The starting antibody Fv covered a charge-rich surface of helices, loops and adjoining strand on the target, a Homologous-pairing protein 2 winged helix domain-containing protein. All structures and binding effects described here were computed, and none was measured.

Target sequence: MADSQANSVPRQPGEPPPEQVYAEMNPCEPYSVSNIVDTFEDTSRWTVQRRLNTLVEDGKISKKKHGENRVSYWIPK

Starting design: VH: EVKLVESGGGLVQPGGSLKLSCAASGITFEDDEESWVRQTPEKRLEWVAYIKSDGTRKYYPDTVKGRFTISRDNAKNSLYLQMSSLRSEDTAMYYCAREFDGDDEPGLRMVWGAGTTVTVSS VL: DIQMTQSPSSLSASLGGKVTITCKASQDSDGDYAWYQHKPGKGPRLLIQYATILAPDIPSRFTGSGSGRDYSFSISNLEPEDIAIYYCLQLGYLLTFGGGTQLEIK

Folding the sequences together gives this model.
Amino acid sequence: MADSQANSVPRQPGEPPPEQVYAEMNPCEPYSVSNIVDTFEDTSRWTVQRRLNTLVEDGKISKKKHGENRVSYWIPK
Amino acid sequence: EVKLVESGGGLVQPGGSLKLSCAASGITFEDDEESWVRQTPEKRLEWVAYIKSDGTRKYYPDTVKGRFTISRDNAKNSLYLQMSSLRSEDTAMYYCAREFDGDDEPGLRMVWGAGTTVTVSS
Amino acid sequence: DIQMTQSPSSLSASLGGKVTITCKASQDSDGDYAWYQHKPGKGPRLLIQYATILAPDIPSRFTGSGSGRDYSFSISNLEPEDIAIYYCLQLGYLLTFGGGTQLEIK
């Protein structure tokens, strides 16, 4: 049984955890992936996307696709 | 459809300079990250520059640092690579690439141009 | 800095056959891994993203697998248009490429 959690592996430089990404967001303001990428020194769009998806799955933020190569994320309420 | 077109390549002497351009269409410009990547004659792909969407942070490998400068003009939907102090090992096909959100799951895209050739030879 | 070791550097195979290309990362990362096809005169074409997910409009005869540091890419039912160079790529803010695999069909 693969019951171990990968969360114990130390993160590499430029791979901020989901809570650090969340901390860059103000409530009820929409953010693009690039808005968040711009707040970090050496983080990629792909890493930020994964963090935002984790936050969506955990119910901490909401997501909307606009259908023009644009996705917005925000903290509800 | 997102389309990228590179231009500005050519034959240049060692020590010379060139400016490459990449024009983009079919995308809202402000939500992307951009790179220049080259394919050497040996068919290796090498990253040579990266720029974040607001244009404030730029990154280069040691092989080109100090000689190449990436820049973007969001109003013109264009990306540039200024190359100086060119060497024979800079001979390559140069591609621009863009990372942006797509309409599909998982929602990310990376698109490349067809490339422009730079030849550095005496 | 992550490095991607891609094997083999070249392949020769028959029409209708199957080939497999591997890529090994030098360290763990939760960055994305992709497979690209490159033909002369064209830009690289995305085939597989997130290690296993087909890009839009890519036939299901292309497959990707792997996790951690070890990734595989396969093409089944080889067609003449599959002659190309294939690259694995780790998608960080620094793009890291494997050395490439030239596929030829005999």

Heavy- and light-chain residues are prefixed H: and L: and numbered sequentially along each chain; unprefixed residues belong to the target. The starting design was the initial running best.

The first design was H:K52Y/L:D28N/L:Q49F. H:K52 (CDR-H2) had hydrogen-bonded to the backbone of V37, F40 and E41, L:D28 (CDR-L1) lacked a steady contact, and framework L:Q49 grazed W46. With these replacements, the predicted complex was about as tight as before, and they were not kept. The tyrosine bonded to the T43 backbone, the asparagine met V9 and the phenylalanine lay against W46, perhaps offsetting the lysine's lost bonds.

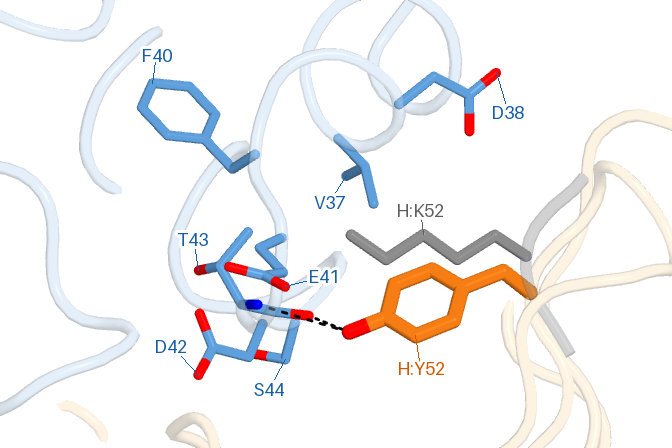
H:K52Y near V37, F40, E41 and T43, with the old side chain in gray, the new in orange and target residues in blue. These views use one predicted model apiece and draw its polar contacts as dashes; a bond that most other predictions lack is treated as absent in the text.

In H:R57D/H:F100D/L:L91D, aspartates replaced H:R57 (CDR-H2), which paired with E41 and bonded to the F40 backbone, H:F100 (CDR-H3), which rested on N69, and L:L91 (CDR-L3), which lay against W46. Modeling suggested looser binding than the running best. No reliable pose emerged, although acids beside E41 and the W46 ring were plausible liabilities.

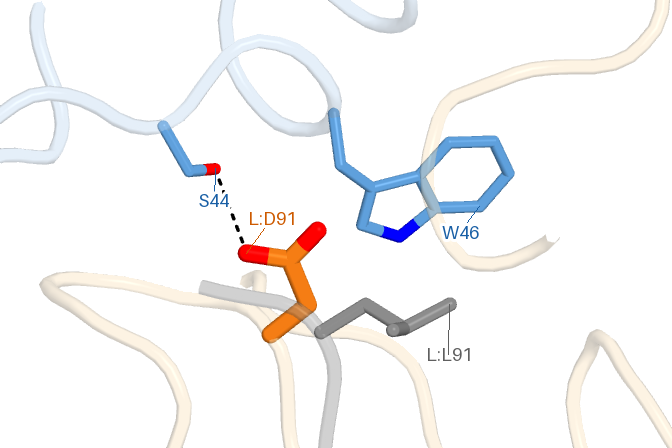
L:L91D with S44 and W46.

H:R57Y/H:Y59Q/H:F100Y altered the same heavy-chain contacts, plus the hydrogen bond from H:Y59 (CDR-H2) to the E41 backbone. The predicted binding call was weakened. The Fv could not be placed with confidence, leaving the cause unresolved.

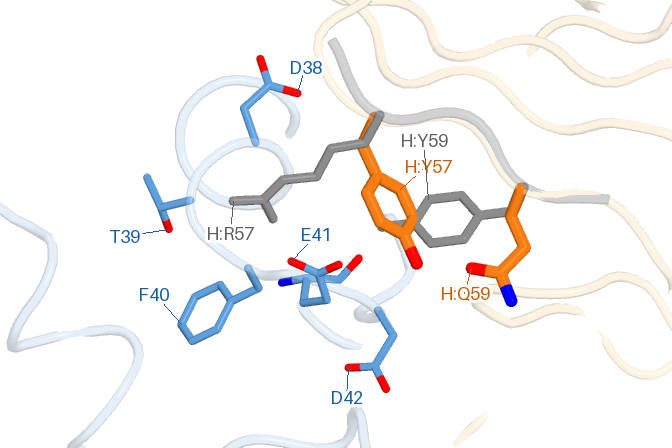
H:R57Y/H:Y59Q laid onto the earlier design's pose, near D38, F40 and E41.

H:L108V shortened a CDR-H3 residue nestled against R45, W46 and Q49. When it was introduced, the predicted complex was tighter, and this design became the running best. Valine kept the same partners, so the contacts did not explain the gain; a compact, branched side chain may simply have fitted better.

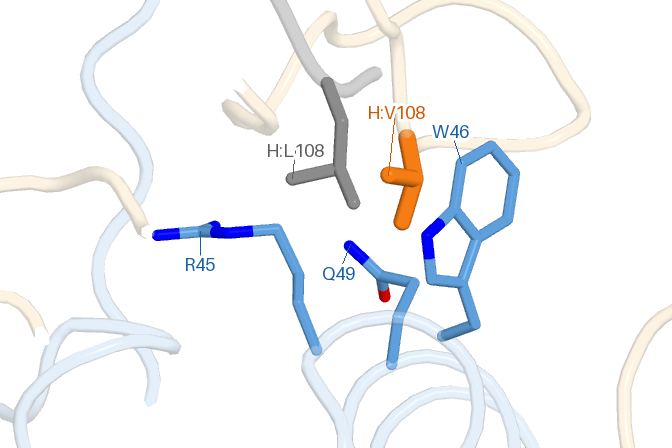
H:L108V with R45, W46 and Q49.

H:Y59N/H:F100W/L:G92Y changed the residues facing E41 and N69, and a CDR-L3 glycine that brushed S44. The model indicated looser binding, and the design was dropped. Its pose was uncertain; added bulk or lost glycine flexibility could have contributed.

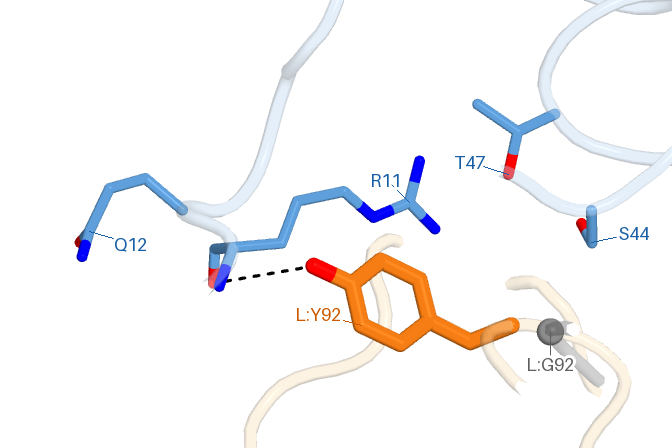
L:G92Y near R11, S44 and T47.

H:G26L/L:L91K/L:L94F replaced a CDR-H1 glycine at the edge of N69, the leucine on W46, and a CDR-L3 leucine with no stable contact. Predicted binding was greatly weakened, and no dependable pose was found. Lysine may have suited the tryptophan contact poorly, but its effect was not isolated.

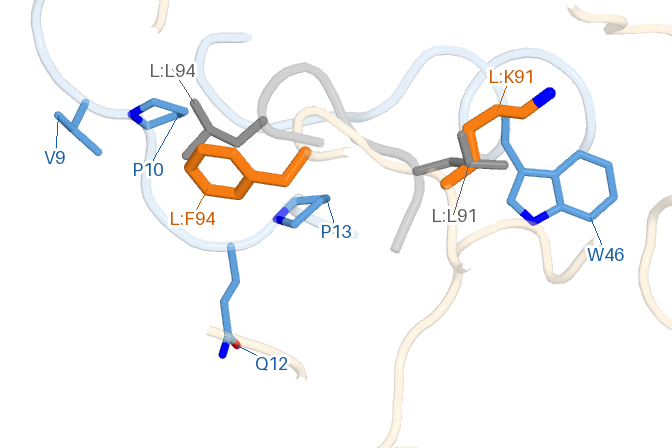
L:L91K/L:L94F with V9, P13 and W46.

L:L91T changed that W46 contact alone. With threonine in place, the modeled complex was essentially no different, and leucine was retained. Threonine still touched W46, suggesting that a smaller, uncharged side chain sufficed.

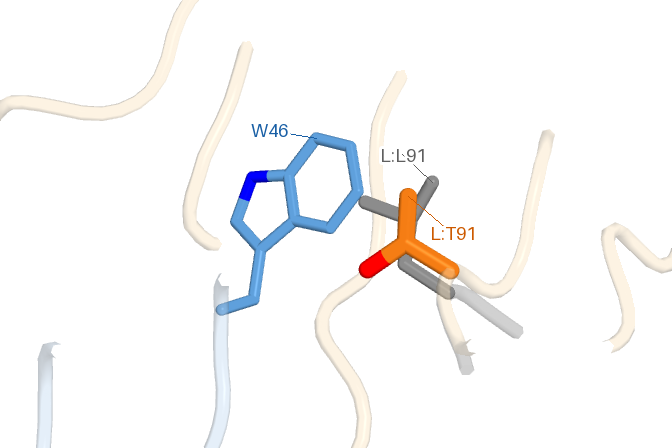
L:L91T beside W46.

L:D32E/L:L91F/L:L94V altered L:D32 (CDR-L1) and L:L91, both then against W46, along with the noncontacting L:L94. The computed complex pointed to looser binding, so none was kept. The glutamate paired with R50, the phenylalanine met W46 and the valine grazed S8. However, the pose moved and L:S29 lost its bond to E15, possibly because larger side chains beside W46 displaced the light chain.

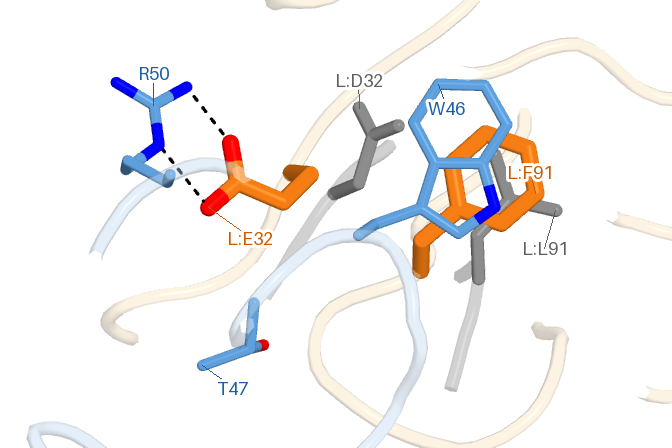
L:D32E/L:L91F with W46, T47 and R50.

H:R57N/H:D103E/H:P106G combined replacement of the arginine bound to F40 and E41 with changes in CDR-H3, where H:D103 only skimmed K65 and H:P106 had no lasting contact. The predicted call was improved, and all three replacements entered the running best. In a shifted pose, H:E103 and H:G106 made backbone hydrogen bonds to K65 and N53, and H:E105 settled against K63 and K65. A more flexible loop may have reached these residues more easily, although H:E103 lay near the like-charged E68. H:N57 merely brushed D38, so the E41 salt bridge was dispensable in this combination.

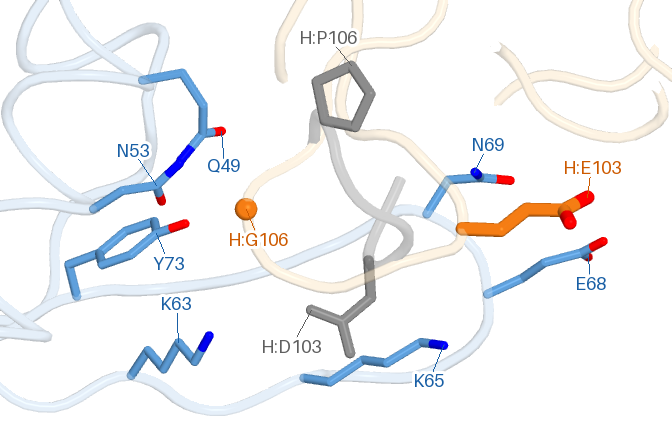
H:D103E/H:P106G near N53, K63, K65 and E68.

H:E34L replaced a CDR-H1 residue that made no steady contact with the target. When it was introduced, the predicted complex was much weaker, and it was discarded. Leucine made no contact either, but the pose changed, and the hydrogen bonds from H:D31 to S32 and H:D32 to S34 disappeared. The glutamate probably supported the loop indirectly.

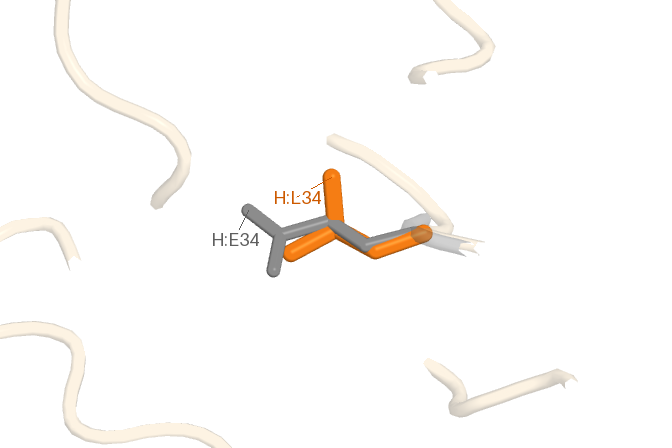
H:E34L, with no target residue close enough to be drawn.

H:D31W/H:D101W/H:V108F placed aromatics around R45. H:D31 (CDR-H1) had bonded to S32 and R45, H:D101 (CDR-H3) had paired with R45 and bonded to the V71 backbone, and H:V108 had rested against R45, W46 and Q49. Modeling suggested far looser binding than the running best. Without a trustworthy pose, crowding and loss of charge pairing remained only possible explanations.

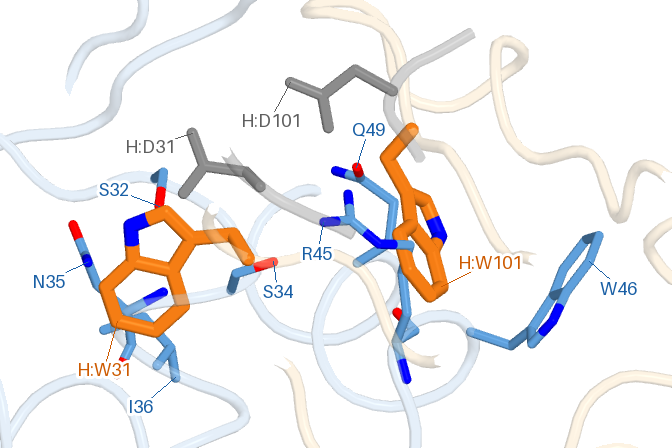
H:D31W/H:D101W laid onto the earlier design's pose, near S32, S34 and R45.

H:D32E/H:S53G/H:E105D changed the CDR-H1 residue whose backbone bonded to S34, the CDR-H2 serine bonded to D38, and the CDR-H3 glutamate paired with K63. Predicted binding was sharply weakened, with no well-defined pose, and the design was set aside. Both acids kept their charge, so altered reach or the missing serine hydroxyl may have mattered.

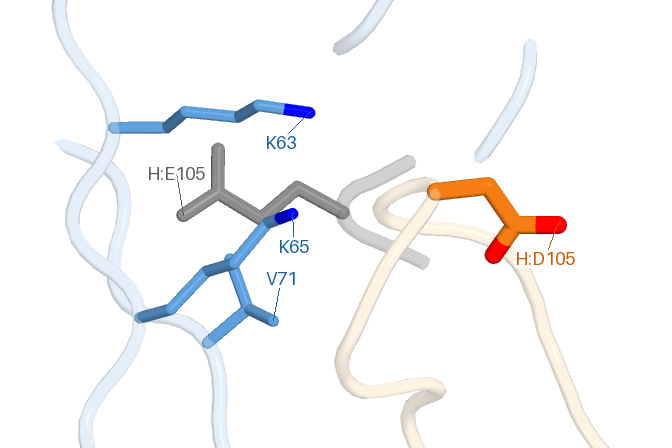
H:E105D with K63, K65 and V71.

H:Y59G/H:F100V/H:V108P replaced the residues contacting the E41 backbone, N69 and the R45/W46/Q49 patch, respectively. With these changes, the computed complex was much weaker than the running best, and its geometry was unresolved. Loss of the aromatic rings or a proline-imposed change in CDR-H3 could have been responsible.

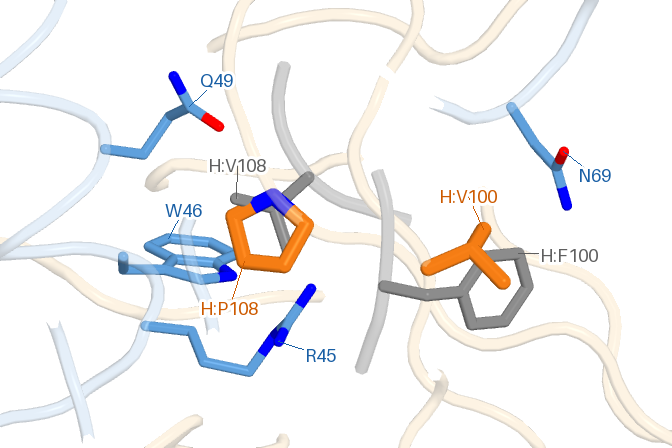
H:F100V/H:V108P with R45, W46, Q49 and N69.

In L:S29V/L:T52S/L:Y93W, neither L:S29 (CDR-L1) nor L:T52 (CDR-L2) had a persistent contact at this stage, while L:Y93 (CDR-L3) lay on D42 and T43. The model suggested tighter binding, and all three replacements were carried forward. The tryptophan also covered V9 and E41, L:V29 grazed R11, and L:S52 stayed clear. Nearby, L:G92 formed a main-chain hydrogen bond with S44, and framework L:L46 reached W46. The broader ring was a plausible contributor, but was not tested alone.

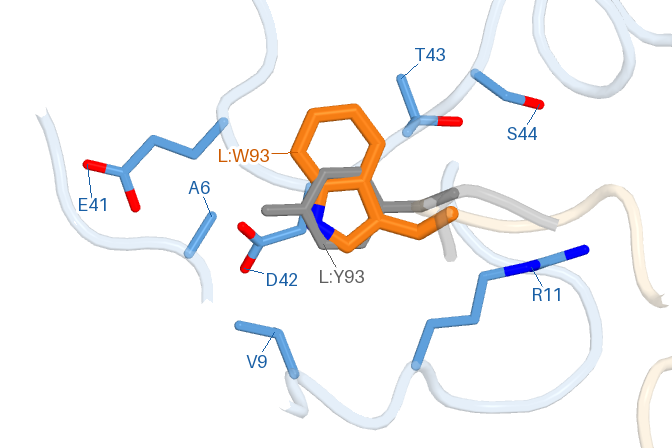
L:Y93W with V9, E41, D42, T43 and S44.

H:Y59F removed the hydroxyl from a tyrosine that now leaned on A6. The predicted call was about unchanged, and tyrosine stayed. Phenylalanine touched E41 only lightly, and the hydroxyl appeared to add little in this pose.

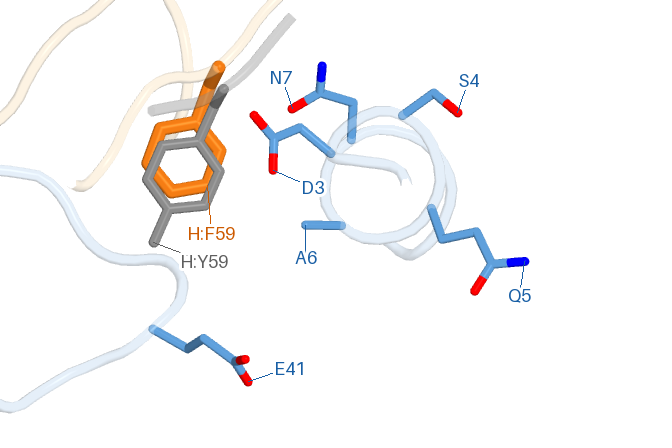
H:Y59F near A6 and E41.

H:E33D shortened a CDR-H1 glutamate that bonded to S34, lay against V37 and formed a salt bridge with R45, close to the like-charged D38. When it was introduced, the predicted complex was far weaker, and it was rejected. Aspartate kept the salt bridge but lost S34 and V37, while H:D31 and H:D32 lost their bonds to S32 and S34. New salt bridges from H:K52 to D38 and H:E99 to R45 did not compensate, suggesting that the glutamate's length mattered beyond its charge.

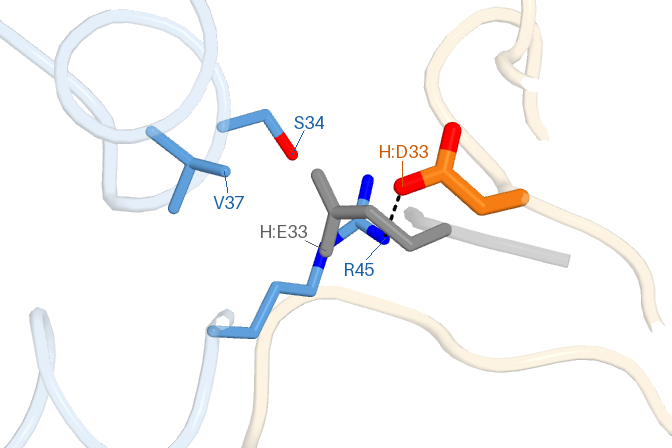
H:E33D with S34, V37 and R45.

The best design overall carried H:R57N/H:D103E/H:P106G/H:L108V and L:S29V/L:T52S/L:Y93W. It was predicted to bind far better than the starting design, with moderate confidence in its interface.

Final design: VH: EVKLVESGGGLVQPGGSLKLSCAASGITFEDDEESWVRQTPEKRLEWVAYIKSDGTNKYYPDTVKGRFTISRDNAKNSLYLQMSSLRSEDTAMYYCAREFDGEDEGGVRMVWGAGTTVTVSS VL: DIQMTQSPSSLSASLGGKVTITCKASQDVDGDYAWYQHKPGKGPRLLIQYASILAPDIPSRFTGSGSGRDYSFSISNLEPEDIAIYYCLQLGWLLTFGGGTQLEIK

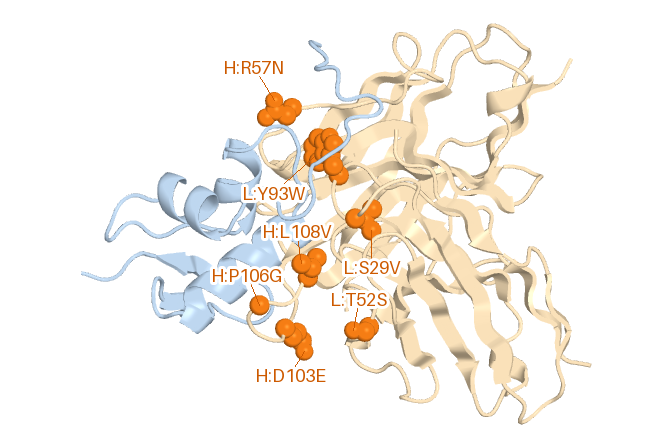
The whole final complex, with the target in pale blue, the binder in pale orange and side chains differing from the start as orange spheres.

The predictions favored a binder that met R45 with acids at H:33 and H:101 and preserved the CDR-H1 hydrogen bonds to S32 and S34. Glutamate was preferred to aspartate at H:33, and to leucine at the noncontacting H:34. Around W46, they favored modest, uncharged side chains: valine at H:108, and leucine or threonine at L:91. The best model also paired L:D30 with R51, L:D32 with R11 and R50, and H:E105 with K63, and bonded H:S53 to D38. Glycine at H:106 near N53 and tryptophan at L:93 over V9 and E41–T43 were favored as parts of combinations, while H:59 accepted tyrosine or phenylalanine.

The clearest changes to avoid were H:E33D and H:E34L. Charge at L:91, aromatics crowded around R45 and replacements of H:F100 also accompanied weaker predicted binding, but only alongside other changes, so their individual costs remained uncertain.